# Design review: a nanobody against a bHLH162-like protein

The target is transcription factor bHLH162-like isoform X1 from Vicia villosa.

Target sequence: MIKFMCCMQVISMPDRVEEATNYIKKLKINLEKMKEKKKFLLEIQRQKKLMLLKSPKIEIQQIGLTLEVVLITGLNSQFLMNETIRILNEEGVDIVNASYKVNEDTVFHSIHCQVQEEFGNESARIAERLNKLMHDY

Starting nanobody, numbered sequentially rather than by an antibody scheme: QVQLVESGGGLVQPGGSLRLSCAASGSISSLDSIGWYRQAPGEQRESVASMFFNGLPSYADSVKGRFTISRDNAKNTVALQMNSLKPEDTAVYYCHAERILRGRPYNYWGQGTQVTVSS

The two are predicted to dock like this:
Amino acid sequence: MIKFMCCMQVISMPDRVEEATNYIKKLKINLEKMKEKKKFLLEIQRQKKLMLLKSPKIEIQQIGLTLEVVLITGLNSQFLMNETIRILNEEGVDIVNASYKVNEDTVFHSIHCQVQEEFGNESARIAERLNKLMHDY
Amino acid sequence: QVQLVESGGGLVQPGGSLRLSCAASGSISSLDSIGWYRQAPGEQRESVASMFFNGLPSYADSVKGRFTISRDNAKNTVALQMNSLKPEDTAVYYCHAERILRGRPYNYWGQGTQVTVSS
Repeated sequence: MIKFMCCMQVISMPDRVEEATNYIKKLKINLEKMKEKKKFLLEIQRQKKLMLLKSPKIEIQQIGLTLEVVLITGLNSQFLMNETIRILNEEGVDIVNASYKVNEDTVFHSIHCQVQEEFGNESARIAERLNKLMHDY
Repeated sequence: QVQLVESGGGLVQPGGSLRLSCAASGSISSLDSIGWYRQAPGEQRESVASMFFNGLPSYADSVKGRFTISRDNAKNTVALQMNSLKPEDTAVYYCHAERILRGRPYNYWGQGTQVTVSS
């Protein structure tokens, strides 16, 4: 106890309270971001069950400068991926990586992007164009 | 028309490595994507890795971190470096390309090369 308190004496008691307050604020922000991510992932799982209709689905979420695009398709989905990459490229986002997982006849494509502005219109434009692509498919 | 010829398959022990190569007869820079599919006996053909027109690779989760797709525009080839191979990677591997013209996809397939991972 005393040794631990001696180390903390380098920082005054008001400064330690301020640091703890700032840490709690950061945790709250991170918690809200994780809640948004959980909500996004639960929607992906819900749409997995709907793939019995064999219609392609898309989910898009922006958190800060990170844009995540998930395509849920049947097999032989290369055309939709090619067109999705083209739309993302035309909108000027930085496509960081892409991967996919096949579960029986359903393919889950995950595309991770970075946008230029946290409060820009990129995600809304992308969502509109990709929803039209899925609808017209 | 694009013709695709695969090479580099073979028999390897688990944990081993193989490098597949796909030679294309037409320019691969004009393709919307080029990559690799595989098919094990009794299973459907599945995508393994793709290289898109902008140079972005995409990988199946089952091979991510173990396989690396690369493109050589001067040699007009696409390669798949396969490391840490597992018995479940045993399949016929096909080179595949897609070109989209006026919204219409055209697909090209190689003849396939066998990869067997067995002790």

All structures and binding effects described here are computed predictions, not measurements.

## 1. Binder positions 50, 56 and 103

The first variant changes serine 50 to tyrosine and leucine 56 to glutamine in CDR2, and glycine 103 to valine in CDR3. Ser50 hydrogen-bonds to target Gln78, Leu56 rests against target Ile95, and Gly103 grazes target Phe79.

The predicted hold on the target is much looser. The variant cannot be placed reliably, so its contacts are unknown. Tyrosine may crowd a site that fits serine, and glutamine may spoil a hydrophobic contact. The starting sequence remains the working design.

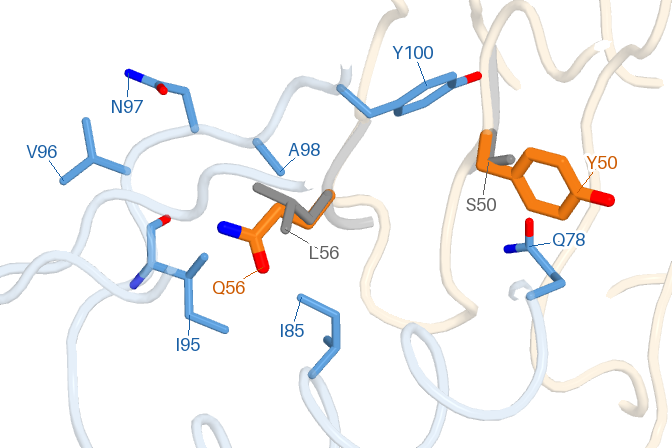
Leucine 56 to glutamine and serine 50 to tyrosine, overlaid on the earlier pose, with old side chains gray, new ones orange and target residues, including Gln78, Ile95 and Tyr100, blue. The close-ups each come from a single predicted structure, whose polar contacts are dashed; the description keeps to bonds found in a majority of the models.

## 2. Binder positions 33, 53 and 58

The mutations are serine 33 to alanine in CDR1, and phenylalanine 53 to tyrosine and serine 58 to valine in CDR2. On the target's helix, Ser33 hydrogen-bonds to Gln78 and Asn82, and Phe53 lies against Ile85 and Arg86. Ser58 meets Ala98 and Tyr100 on the target's strand.

For this binder, the combination is predicted to hinder binding severely. No dependable complex emerges. Lost hydrogen bonds or extra bulk at 53 and 58 could be responsible.

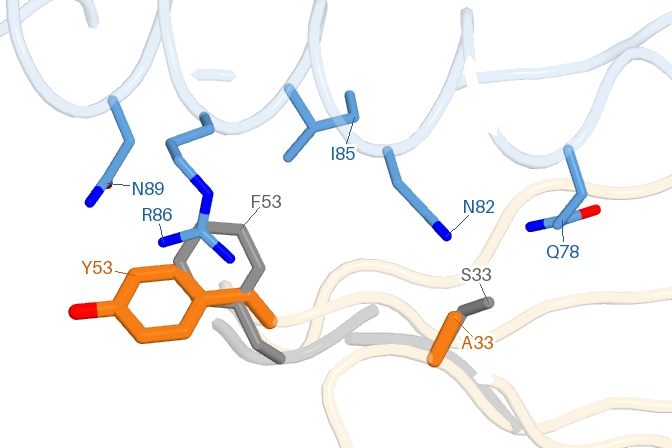
Phenylalanine 53 to tyrosine and serine 33 to alanine, overlaid on the earlier pose near target Gln78, Asn82, Ile85 and Arg86.

## 3. Binder positions 32, 50 and 59

This variant takes aspartate 32 to glutamate, serine 50 to arginine and tyrosine 59 to glutamine. Asp32, in CDR1, forms a salt bridge with target Arg86, touches target Asn82 and sits near the target's like-charged Glu83. Ser50 bonds to target Gln78, while the Tyr59 backbone in CDR2 pairs with target Ala98 and Tyr100.

One would expect it to bind more weakly than the working design. Glu32 keeps the salt bridge, but Arg50 only leans on target Gln78, and Gln59 pairs with target Tyr100 alone. Although Leu56 gains target Ile85, Ser33 loses its hydrogen bonds and binder His96 loses target Gln78. The longer side chains at 32 and 50 may unsettle the fit along the helix.

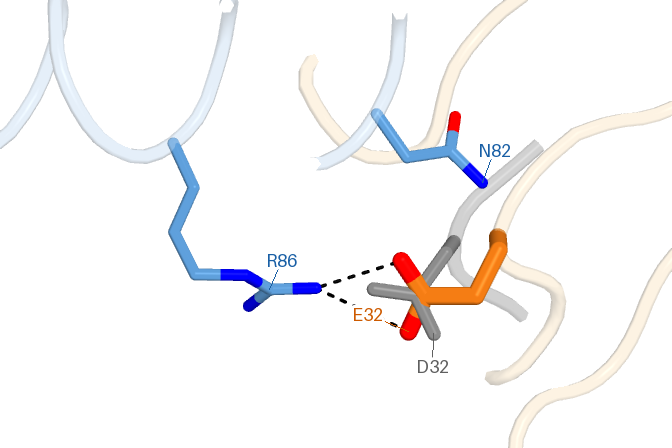
Aspartate 32 to glutamate, with target Asn82 and Arg86.

## 4. Binder positions 56, 59 and 100

Here the mutations are leucine 56 to threonine, tyrosine 59 to phenylalanine and, in CDR3, isoleucine 100 to lysine. Leu56 contacts target Ile95, Tyr59 pairs with the target's strand, and Ile100 lies against target Phe79 and Glu83.

The computed effect is a far looser hold, with no trustworthy binding position. Phenylalanine can make the same backbone bonds as tyrosine, so the lost hydrophobic surface at 56 or the new charge at 100 seems the likelier cause.

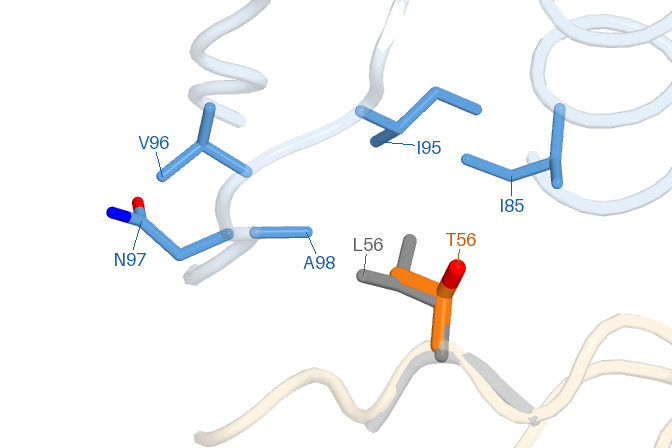
Leucine 56 to threonine, overlaid on the earlier pose near target Ile85, Ile95 and Ala98.

## 5. Binder positions 32, 52 and 59

The variant changes aspartate 32 to tyrosine, phenylalanine 52 to leucine and tyrosine 59 to glutamate. Asp32 bridges to target Arg86, Phe52 in CDR2 covers target Met81, Asn82 and Ile85, and Tyr59 runs alongside the target's strand.

Together these mutations greatly hinder predicted binding, and the nanobody's position becomes uncertain. Removing both a charge pair and a broad aromatic contact may leave too little grip on the helix.

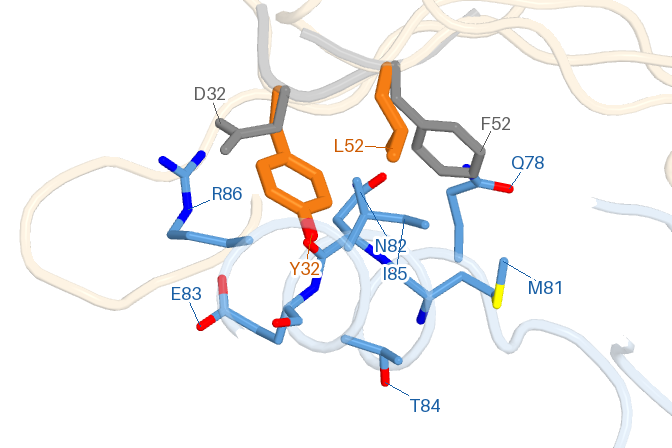
Aspartate 32 to tyrosine and phenylalanine 52 to leucine, overlaid on the earlier pose near target Met81, Asn82, Ile85 and Arg86.

## 6. Binder positions 32, 53 and 58

Aspartate 32 to asparagine joins phenylalanine 53 to tyrosine and serine 58 to valine. Asp32 and Phe53 both engage target Arg86, and Ser58 sits against target Ala98 and Tyr100.

This variant would be expected to bind much more weakly than the working design. Its contacts cannot be assigned, though neutral asparagine cannot form the salt bridge. Tyr53 and Val58 also appear in variant 2, which casts suspicion on the pair without separating them.

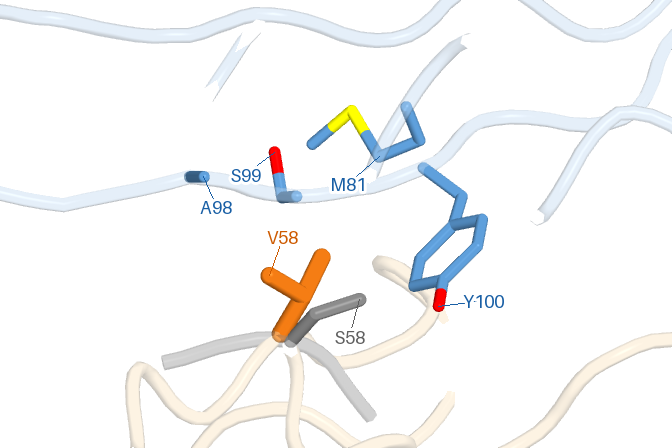
Serine 58 to valine, with target Met81, Ala98, Ser99 and Tyr100.

## 7. Binder positions 32 and 50

The mutations are aspartate 32 to tryptophan and serine 50 to tyrosine. The original residues make polar contacts with target Arg86 and Gln78, respectively.

The modelled hold is far looser, and no credible arrangement is found. Large rings may not fit where short polar groups sit, and tryptophan offers the target's arginine no opposite charge.

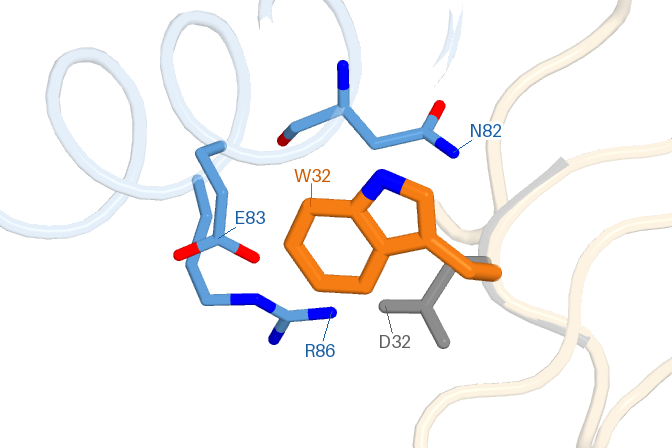
Aspartate 32 to tryptophan, overlaid on the earlier pose near target Asn82, Glu83 and Arg86.

## 8. Binder positions 32 and 56

This variant changes aspartate 32 to asparagine and leucine 56 to phenylalanine. Asp32 pairs with target Arg86, and Leu56 touches target Ile95.

The pair is predicted to hinder binding badly, leaving no reliable interface to inspect. Asparagine keeps the shape of aspartate, so the missing charge is a plausible cause, but the larger ring at 56 could also be at fault.

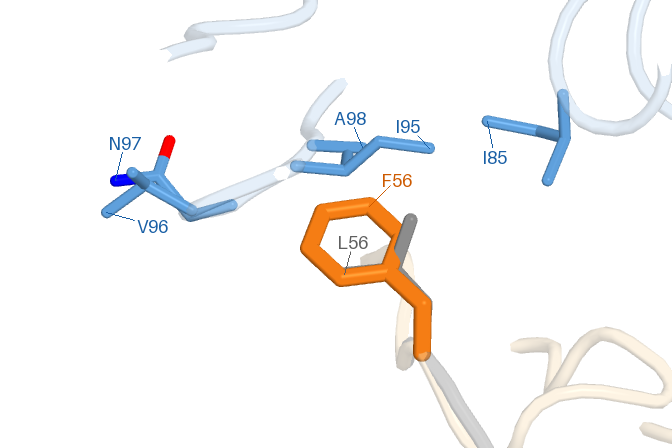
Leucine 56 to phenylalanine, overlaid on the earlier pose near target Ile85, Ile95 and Ala98.

## 9. Binder positions 58, 98 and 100

Still built on the starting sequence, this variant takes serine 58 to alanine, glutamate 98 to tyrosine and isoleucine 100 to threonine. Ser58 contacts target Ala98 and Tyr100, and Ile100 contacts target Phe79 and Glu83. Glu98, in CDR3, lies against target Gln78 and Phe79, hydrogen-bonding to the latter's backbone and to target Asn82.

One would expect tighter binding, and the variant becomes the working design. Ala58 keeps the strand contacts, and Tyr98 spreads across target Gln78, Phe79 and Asn82. Thr100 has no steady partner, Asp32 loses its packing on target Asn82, and Ser33 and Ser50 lose their bonds to target Gln78. Aromatic packing on the helix may outweigh these losses, although no mutation is tested alone.

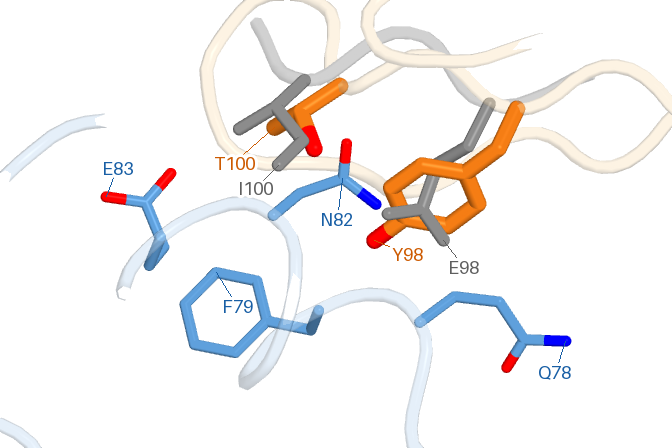
Glutamate 98 to tyrosine and isoleucine 100 to threonine, with target Gln78, Phe79, Asn82 and Glu83.

## 10. Binder positions 50 and 52

The mutations are serine 50 to phenylalanine and phenylalanine 52 to methionine. Ser50 now only brushes target Tyr100, while Phe52 still covers target Met81, Asn82 and Ile85.

The predicted hold is much looser, with no well-defined complex. Every variant that enlarges residue 50 fares poorly, suggesting limited room there. Flexible methionine may also be a poor substitute for the flat ring at 52.

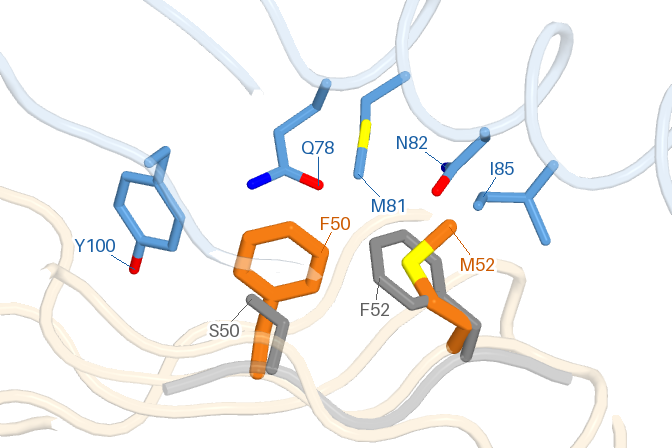
Phenylalanine 52 to methionine and serine 50 to phenylalanine, with target Met81, Asn82, Ile85 and Tyr100.

## 11. Binder positions 33 and 54

This variant changes serine 33 to alanine and, in CDR2, asparagine 54 to threonine. Both make only glancing contact, Ser33 with target Asn82 and Asn54 with target Ile85, Asn89 and Ile95.

For this binder, the mutations help predicted binding, and both are carried forward. Thr54 settles against target Asn89, while Ala33 skims target Gln78 and Asn82. The backbones of binder Asp32 and Val48 gain bonds to target Asn82 and Tyr100, respectively, and binder Lys64 meets target Ser99, though Tyr98 loses target Phe79. Threonine's branched side chain may fit this end of the helix better, but its contribution is not isolated.

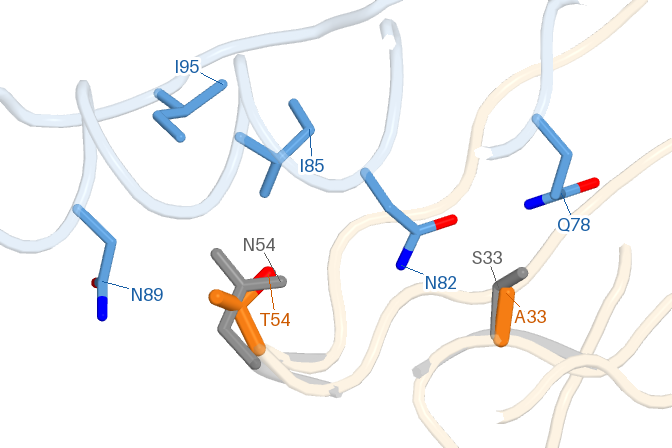
Asparagine 54 to threonine and serine 33 to alanine, with target Gln78, Asn82, Ile85 and Asn89.

## 12. Binder positions 33, 54 and 98

The mutations are alanine 33 to serine, threonine 54 to asparagine and tyrosine 98 to glutamate, all restoring starting residues. Thr54 contacts target Asn89, and Tyr98 presses on target Gln78 and Asn82, which Ala33 only grazes.

Compared with the working design, one would expect far weaker binding. Ser33 and Glu98 hydrogen-bond to target Asn82, and Glu98 touches target Phe79, but Asn54 makes only faint contact. The binder's Asp32 again lies near target Glu83, and its Ser47 and Val48 lose bonds to target Tyr100. The restored polar contacts apparently do not repay the lost packing at 54 and 98.

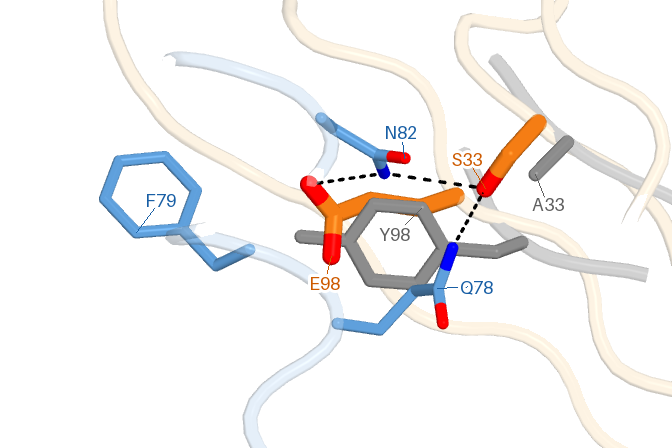
Tyrosine 98 to glutamate and alanine 33 to serine, with target Gln78, Phe79 and Asn82.

## 13. Binder positions 53, 57 and 98

This variant takes phenylalanine 53 to methionine, proline 57 to arginine and tyrosine 98 to phenylalanine. Phe53 leans on target Arg86, Pro57 in CDR2 grazes target Ala98, and Tyr98 contacts target Gln78 and Asn82.

The computed hold is far looser. Phe98 still covers target Gln78, Phe79 and Asn82, and Arg57 stays peripheral, but Met53 has no lasting contact. Losing the ring against target Arg86 is a plausible cause, though the new charge or the missing hydroxyl may contribute.

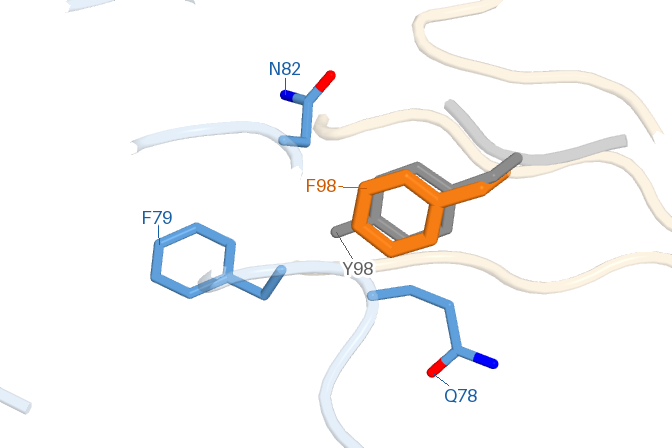
Tyrosine 98 to phenylalanine, with target Gln78, Phe79 and Asn82.

## 14. Binder positions 33, 57 and 107

The mutations are alanine 33 to serine, proline 57 to leucine and, in CDR3, asparagine 107 to aspartate. Ala33 lightly touches target Gln78 and Asn82, Pro57 brushes target Ala98, and Asn107 has no regular target partner.

The combination is predicted to help binding and becomes the working design. Ser33 hydrogen-bonds to target Asn82, while Leu57 and Asp107 only graze target Ala98 and Gln78, respectively. Binder Ser50 now packs against and bonds to target Tyr100, and binder Gln44 reaches target Leu75, but Asp32, Ser47 and Val48 give up hydrogen bonds. Replacing proline may let CDR2 resettle, yet variant 13 shows similar shifts, so the contacts do not fully explain the gain.

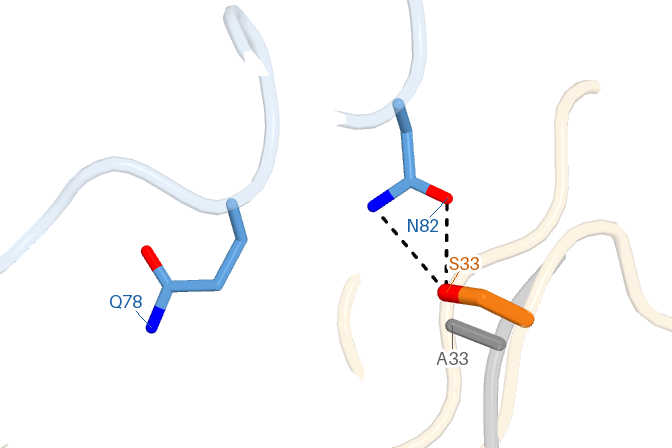
Alanine 33 to serine, with target Gln78 and Asn82.

## 15. Binder positions 33, 98 and 105

This variant changes serine 33 to arginine, tyrosine 98 to valine and proline 105 to leucine. Ser33 bonds to target Asn82, and Pro105 in CDR3 rests on target Phe79. Tyr98 covers target Gln78, Phe79 and Asn82 and now hydrogen-bonds to target Glu83.

One would expect much weaker binding than with the working design, and no reliable placement is found. Arginine may be too long for position 33, and valine probably cannot span the surface that tyrosine covers.

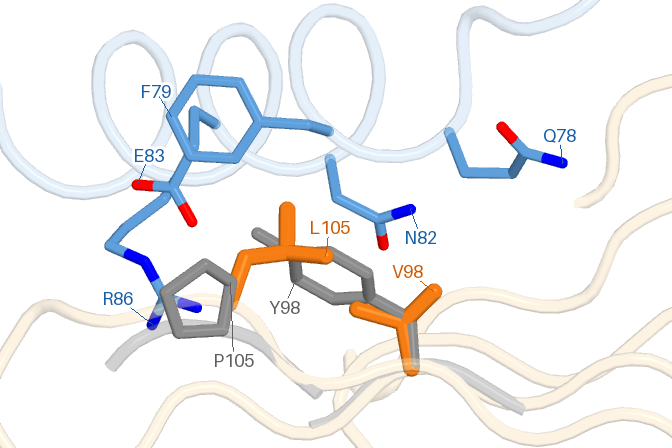
Tyrosine 98 to valine and proline 105 to leucine, overlaid on the earlier pose near target Gln78, Phe79, Asn82 and Glu83.

## The resulting design

Variant 14 is the best overall, with a confidently modelled interface and far better predicted binding than the start. Its new residues are Thr54, Leu57, Ala58, Tyr98, Thr100 and Asp107.

Final sequence: QVQLVESGGGLVQPGGSLRLSCAASGSISSLDSIGWYRQAPGEQRESVASMFFTGLLAYADSVKGRFTISRDNAKNTVALQMNSLKPEDTAVYYCHAYRTLRGRPYDYWGQGTQVTVSS

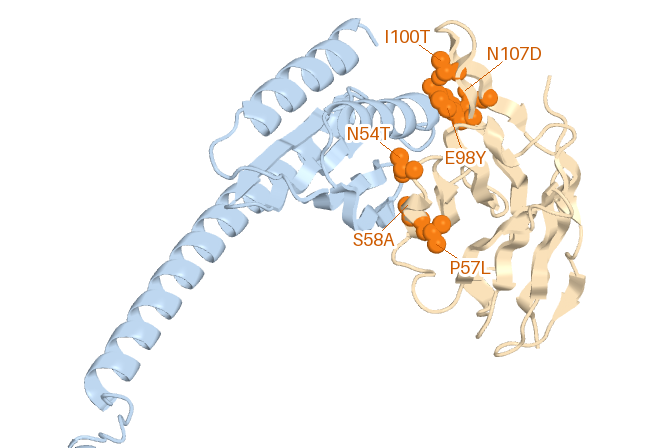
The whole final complex, with the target pale blue, the binder pale orange and side chains that differ from the start as orange spheres.

## What this target wants from a binder

The predictions favor a binder that engages the target's helix and strand together. On the helix they favor aromatic side chains: Phe52 over target Met81, Asn82 and Ile85, Phe53 against target Arg86 and Asn89, and Tyr98 across target Gln78, Phe79 and Asn82. Short polar residues surround these rings. Asp32 supplies a negative charge for target Arg86, Thr54 meets target Asn89, and in the final model Thr100 hydrogen-bonds to target Glu83 and Arg86. Position 33 accepts serine or alanine.

Along the strand, the favored design pairs the backbones of binder Tyr59 and Asp61 with target Tyr100, keeps residues 50 and 58 small beside that tyrosine, and sets aliphatic Leu56 against target Ile95.

The predictions disfavor variants that add bulk at 33 or 50, replace Asp32, Leu56 or Tyr59, or alter the rings at 52, 53 and 98. Because the mutations always come in groups, each preference for a single position remains an inference.